Designing a minibinder against a GNAT acetyltransferase domain protein

The target is an acetyltransferase (GNAT) domain-containing protein from Roseivirga pacifica.

Target sequence: MDVKKLMGLTTEQTEQVHQLWNAEFPSGLAHRDISAFQAFLAPLGNKTHYLLLDKTVILGWALTFDRDSERWFSILVNNKQHKKGLGKHLIETIKADNRSLNGWAVDHGNDIKSDGSPYSSPIGFYQKLGFDILSDVRLEKPGLSCVKIRWNSHHSLFGIQTHIIE

Starting binder sequence: NEISEEDLDEEELELLEEIEDIIRQAKKNYQLFGGGSEEDEDYFYRAVEEFFKEEGYDMRIVRLAIRRVQ

The predicted pose of the binder on its target:
């Protein structure tokens, strides 16, 4: 399953991503219609979209963009899929294109999705993929409590040593 | 072309409320995707105004909605 990179989405792709967003994120972040979702995307600078597709059906989406002189990202994967590495595949793909990735992650179990099921914290997923959890940097809004996560592509001298193949 | 809510007919008032809701939802999620300095907030409103302009909305009503949300 290949990841497709796009600078912009078609209307049909935007509709699918909007539905995925409302299904997989905490219900408090839902957009009531496609116009609200498009208005949310509009101010995000230097966007790159990443799609995991089965034919025309979007199984996963990631977005990278510029904010506050940093590279930021978000990622969603269809929960109905057998989750054998789709999120990892998206993360590895966006890592290849970026020196740094910043995001907010829910670090508790108190949020619910639109269908009433629990929103599971992705912290363990990001830690396994080499993200740092910046415990002192928090986003606190009514109905939203998140911790900043960050990944950097920089490698120590050890990284150089591991890629020397004779 | 500043207008007020009192200048609007019933259909225009419904559009005003729709646009305000769109902007409020977009702003909430925009704040999730990064820090929101005051200058960043000004940029947000300019970018959303351009979005509505490109989508062909009545910009008198869009600008009123932006003023009311701020």
């Amino acid at each position: 399953m290949d990841v497709k990179k796009l600078m912009g989405l078609t209307t049909e792709q935007t509709e699918q991503v909007h539905q995925l967003w409302n299904a997989e994120f905490p219900s408090g972040l839902a957009h009531r219609d496609i116009s609200a979702f498009q208005a949310f995307l509009a101010p995000l600078g230097n966007k790159t979209h990443y799609l995991l597709l089965d034919k025309t059906v979007i199984l996963g989406w990631a977005l990278t963009f510029d904010r506050d002189s940093e590279r930021w990202f978000s990622i969603l994967v269809n929960n109905k899929q057998h989750k054998k590495g789709l999120g990892k595949h998206l993360i590895e793909t966006i890592k290849a294109d970026n020196r740094s990735l910043n995001g907010w992650a829910v670090d508790h179990g108190n949020d619910i999705k639109s269908d009433g099921s629990p929103y599971s914290s992705p912290i363990g997923f990001y830690q396994k993929l080499g993200f740092d959890i910046l415990s002192d940097v928090r986003l606190e809004k009514p109905g939203l409590s998140c911790v900043k996560i960050r990944w950097n592509s920089h490698h120590s001298l050890f990284g150089i040593q591991t890629h020397i193949i004779e | 072309n500043e207008i007020s809510e009192e200048d609007l007919d019933e259909e225009e008032l419904e559009l005003l409320e729709e646009i305000e809701d769109i902007i409020r939802q977009a702003k909430k999620n925009y704040q999730l995707f990064g820090g929101g300095s005051e200058e960043d907030e000004d940029y947000f409103y300019r970018a959303v105004e351009e979005f509505f302009k490109e989508e062909g909305y009545d910009m008198r009503i869009v600008r009123l909605a932006i003023r009311r949300v701020q």

All structures and binding outcomes here are computed predictions, and none comes from an experiment.

The first mutant carries I22L and K28L in the first helix of the starting binder, which serves as the template. The pair is predicted to weaken binding greatly. In the template, I22 rests on the target's S35 and A36, and K28 hydrogen bonds to the backbone of target G28. Leucine changes the shape of one side chain and removes the other's polar tip, but the mutant has no reliable pose to show which matters.

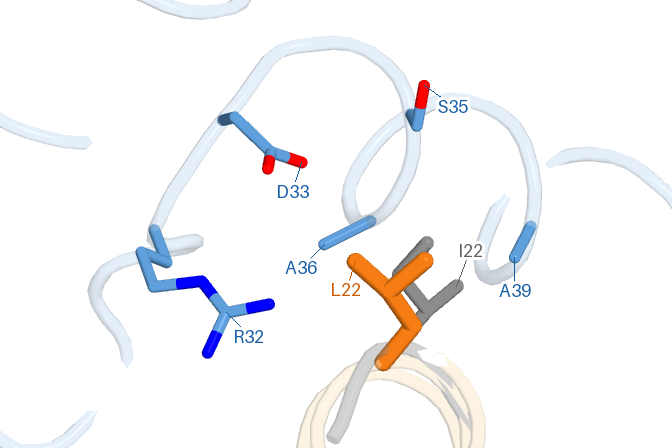
I22L near target R32, S35 and A36, with the old side chain gray, the new one orange and target residues blue. Dashes in these pictures mark polar contacts in a single prediction; a bond that most other predictions lack is treated as absent in the text.

A26P with N29Q is predicted to be very harmful. The binder's A26 lies against target A39 and F40, while its N29 sits among target W21, L29, H31 and F40, hydrogen bonding to H31 and the L29 backbone. The mutant cannot be placed with confidence. Proline may distort the helix, or the longer glutamine may overshoot its polar partners.

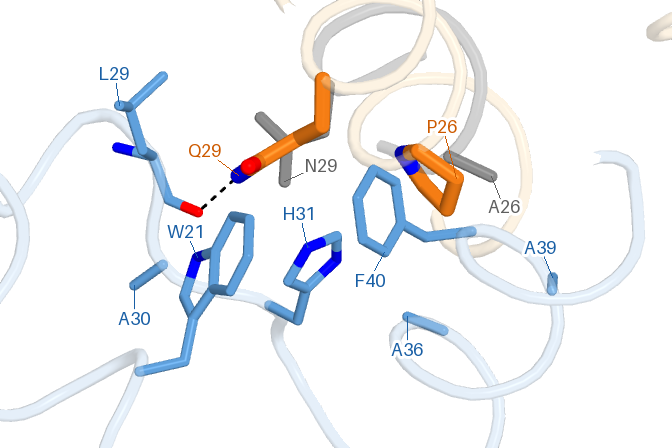
N29Q and A26P beside target W21, L29, H31, A39 and F40.

For K28S with F33W, the predicted effect is negative. Serine loses the hydrogen bond to target G28. Tryptophan keeps phenylalanine's contacts with target W21, F40, F65, S74 and R67 and adds W72, but the binder's N29 and Y30 both lose contact elsewhere. The larger ring may nudge its neighbors out of place, although the serine could also be responsible.

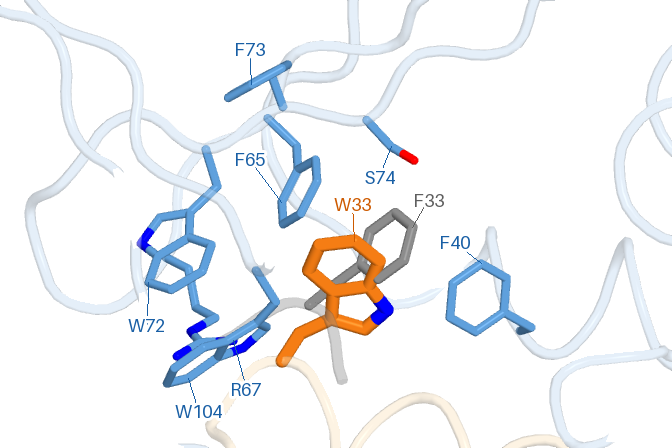
F33W among target F40, F65, R67, W72 and S74.

Combining D21S and A26R is predicted to weaken binding severely. Serine cannot form the salt bridge that D21 makes with target R32, and arginine puts a long, charged chain where alanine fits against target A39 and F40. No dependable pose emerges. Crowding at binder position 26 is plausible, but the two mutations cannot be separated.

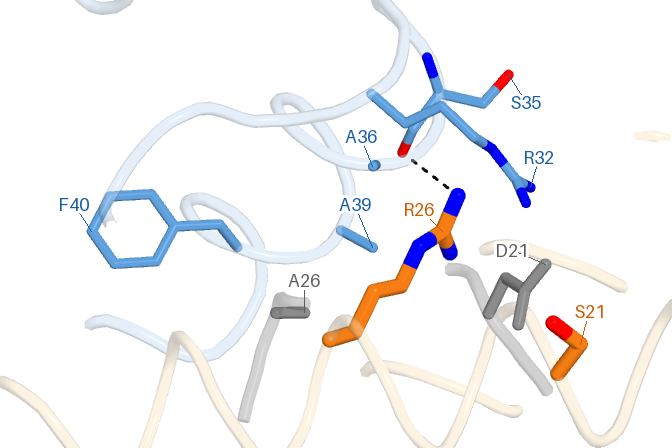
A26R and D21S near target R32, A36, A39 and F40.

F33P and F51L together have a strongly negative predicted effect. They remove the first helix's ring from the target's aromatic cluster of W21, F40 and F65, and the second helix's ring from target Q38, A39 and A42. The mutant's position is uncertain, so lost packing and backbone strain from proline are only possible explanations.

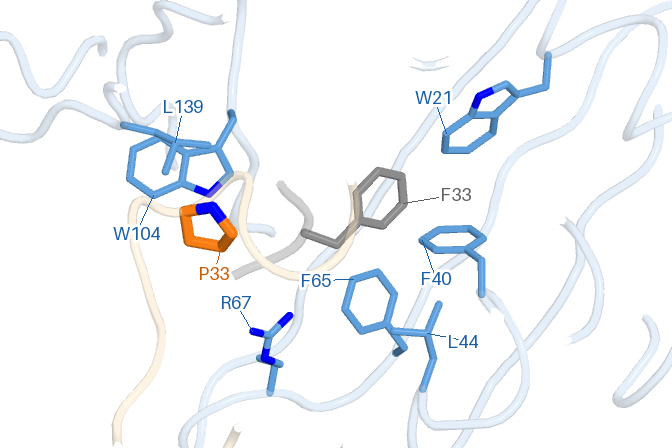
F33P, laid onto the earlier design's pose, near target W21, F40, F65 and R67.

The next mutant, Y30E with G35A, is predicted to weaken binding. Tyrosine lies on target P43 and L44 and hydrogen bonds to R67, whereas glutamate only grazes F40 and R67. In the binder's loop, alanine loses glycine's backbone hydrogen bond to target D68. Either the missing ring or a less flexible loop could account for the result.

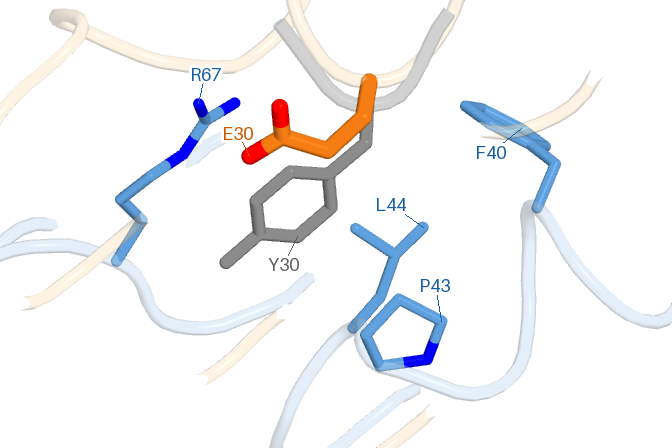
Y30E beside target F40, P43, L44 and R67.

L32N with Y43F is predicted to be harmful. Asparagine still meets target L29 and L144, but gives up leucine's contact with L139 and its backbone hydrogen bond to W104. On the second helix, phenylalanine stays on target P43 but lacks the hydroxyl to bond with its backbone. A polar amide probably suits the leucine-rich patch poorly, though both mutations cost interactions.

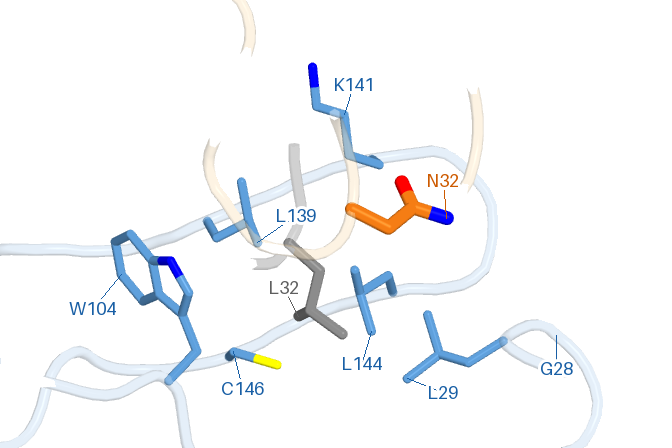
L32N among target L29, W104, L139 and L144.

On its own, Y30R is predicted to weaken binding. Arginine only brushes target F40 and P43, replacing tyrosine's packing on P43 and L44 and its hydrogen bonds to R67. The binder's Y43 also loses its bond to the target P43 backbone. Since glutamate loses this packing too, the site appears to want the ring more than either charge.

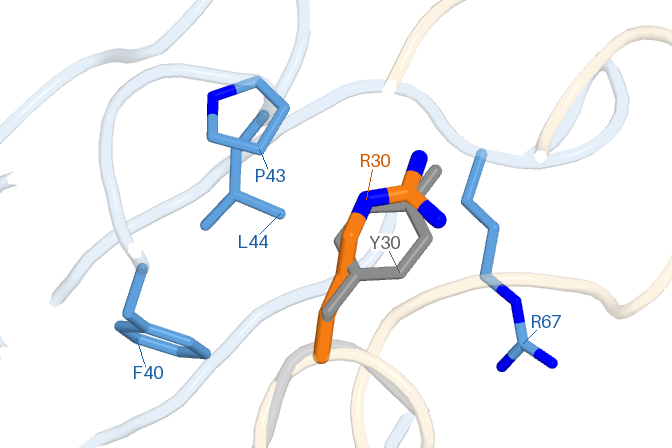
Y30R beside target F40, P43, L44 and R67.

The single mutation L32I is predicted to strengthen binding greatly. Isoleucine retains target L139, L144 and the backbone hydrogen bond to W104, trades L29 for K141, and adds a backbone hydrogen bond to R67. The binder's E18 also no longer sits near the like-charged target D33. Branching closer to the backbone seems to seat this residue better while keeping it hydrophobic. This mutant becomes the template.

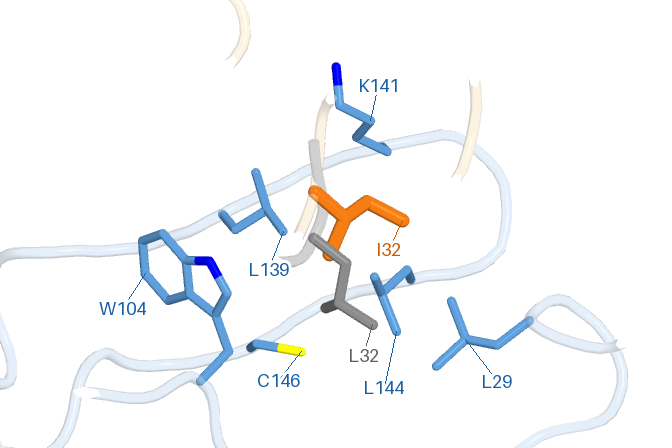
L32I among target L29, W104, L139, K141 and L144.

Y30V with Y43W is predicted to be very harmful. Valine touches target F40 and L44 but leaves P43. Tryptophan lies on target P43 and R67 without tyrosine's hydrogen bond to the P43 backbone. The binder's I32 and F33 lose their backbone bonds to target R67, although its G34 gains one. The loss of tyrosine at binder position 30 is again a suspect, but tryptophan may share the cost.

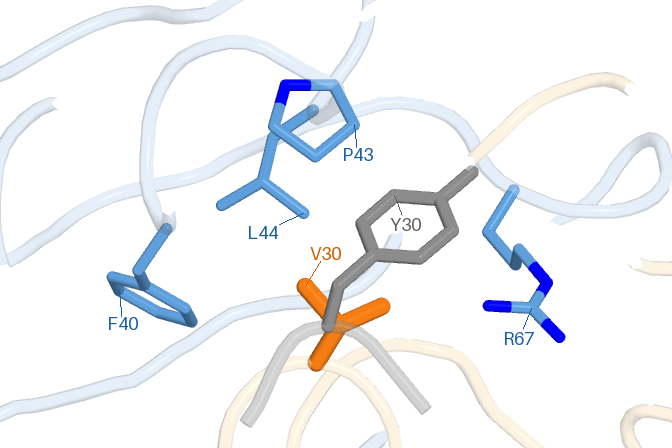
Y30V beside target F40, P43, L44 and R67.

With Q31D and A47V, the predicted effect is positive. Glutamine only skims target K141, and aspartate makes no lasting contact. On the second helix, valine extends alanine's contact with target P43 to A42, plausibly filling a small hydrophobic gap. The binder's I32 and F33 lose their backbone bonds to target R67 here too, so those seem dispensable. Neither mutation is tested alone, and both enter the template.

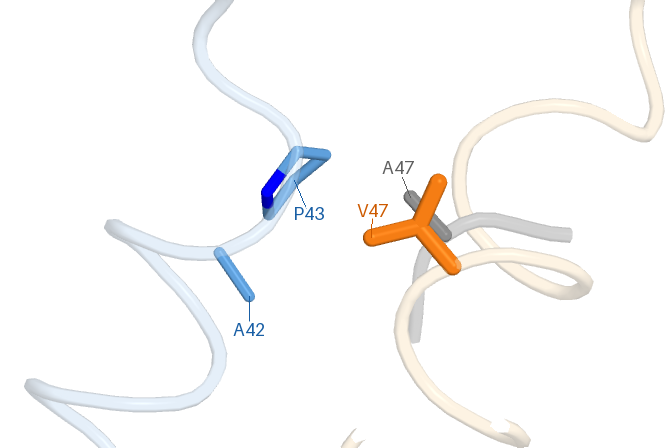
A47V against target A42 and P43.

Q25L with V47I is predicted to weaken binding sharply. Glutamine lies along target H31 and R32 and hydrogen bonds to the R32 backbone, while leucine cannot make that bond and touches only A36. Isoleucine meets the same target A42 and P43 as valine. The lost polar anchor is the more visible explanation, though extra bulk at binder position 47 cannot be excluded.

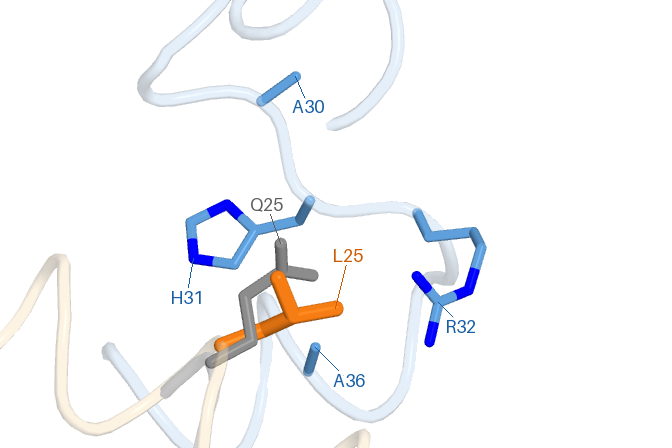
Q25L near target H31, R32 and A36.

For I32N with F44I, the predicted effect is strongly negative. Asparagine replaces the hydrophobic side chain that meets target L139, K141 and L144, and isoleucine replaces a ring resting on target P43. No trustworthy pose results. Both mutants with asparagine at binder position 32 fare poorly, which suggests a need for a nonpolar residue, although each has a second mutation.

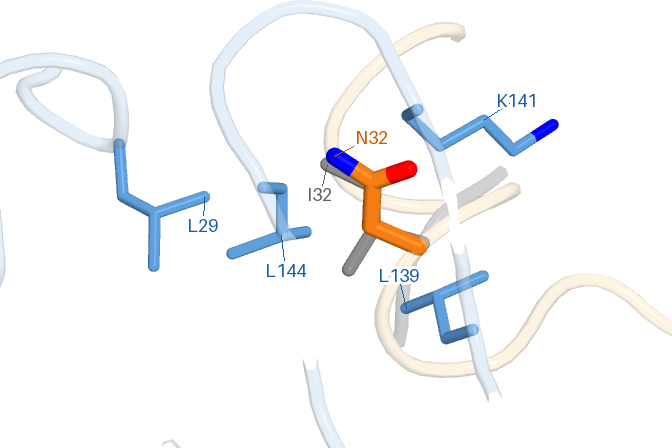
I32N near target L29, L139, K141 and L144.

Y43H with F51W is predicted to be helpful. Histidine preserves both the packing on target P43 and the hydrogen bond to its backbone, which phenylalanine and tryptophan did not. At binder position 51, phenylalanine covers target Q38 and A39 in the template, and tryptophan also reaches S35 and A42. Broader coverage of this target helix may explain the gain, but the credit belongs to the pair. Both join the template.

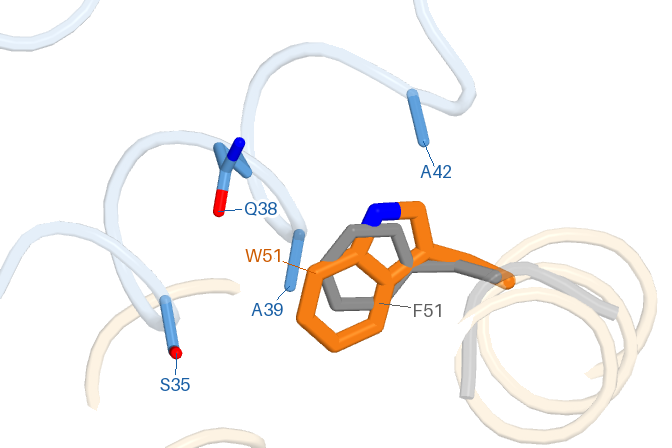
F51W against target S35, Q38, A39 and A42.

K28Y is predicted to be harmless, leaving binding about the same. Tyrosine exchanges lysine's hydrogen bond to the target G28 backbone for one to the P142 backbone, and lies against L29 and K141. The new interactions may simply offset the old, so the G28 bond looks replaceable. The template keeps lysine.

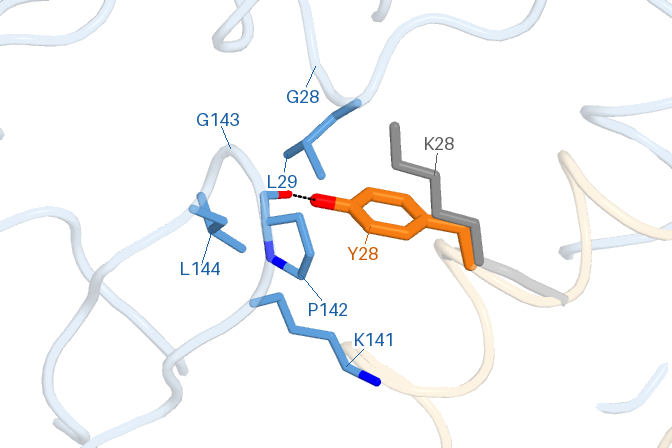
K28Y near target G28, L29, K141 and P142.

N29Y is predicted to weaken binding greatly. Tyrosine keeps the hydrogen bond to the target L29 backbone and packs against W21, L29 and F40, but loses asparagine's contact and hydrogen bond with H31. The binder's D21 and Q25 also lose their salt bridge and hydrogen bond to target R32. The site probably needs a short polar side chain, which would fit the earlier result with glutamine.

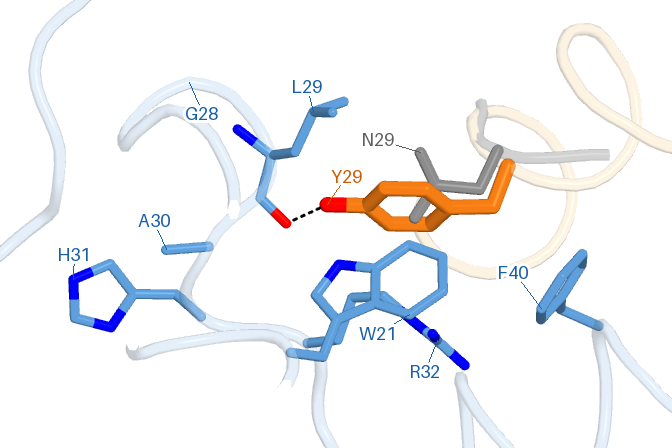
N29Y among target W21, L29, H31, R32 and F40.

The best design carries Q31D, L32I, Y43H, A47V and F51W. It has a confidently modelled interface and is predicted to bind far more strongly than the starting binder.

Final binder sequence: NEISEEDLDEEELELLEEIEDIIRQAKKNYDIFGGGSEEDEDHFYRVVEEWFKEEGYDMRIVRLAIRRVQ

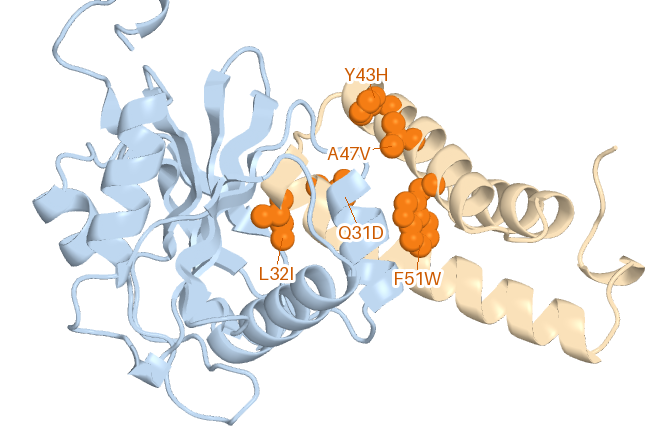
The final complex, with the target pale blue, the binder pale orange and side chains that differ from the start as orange spheres.

The predictions favor a first helix that pairs hydrophobic packing with short-range polar contacts. The clearest preferences, each from a single mutation, are isoleucine at binder position 32 against target L139, K141 and L144, asparagine at 29 bonding to target H31 and L29, and tyrosine at 30 over target P43 and L44. Paired mutations suggest keeping the binder's F33 in the target's aromatic cluster, its small A26 against target A39 and F40, and its D21 and Q25 on target R32. Binder position 28 accepts lysine or tyrosine.

On the second helix, the predictions favor a ring that can hydrogen bond to the target P43 backbone at binder position 43, valine at 47 against target A42 and P43, and a broad aromatic at 51 along target S35 to A42, all on the evidence of paired mutations. They disfavor proline in the first helix, longer or bulkier residues at binder positions 26 and 29, charge at 30 and asparagine at 32.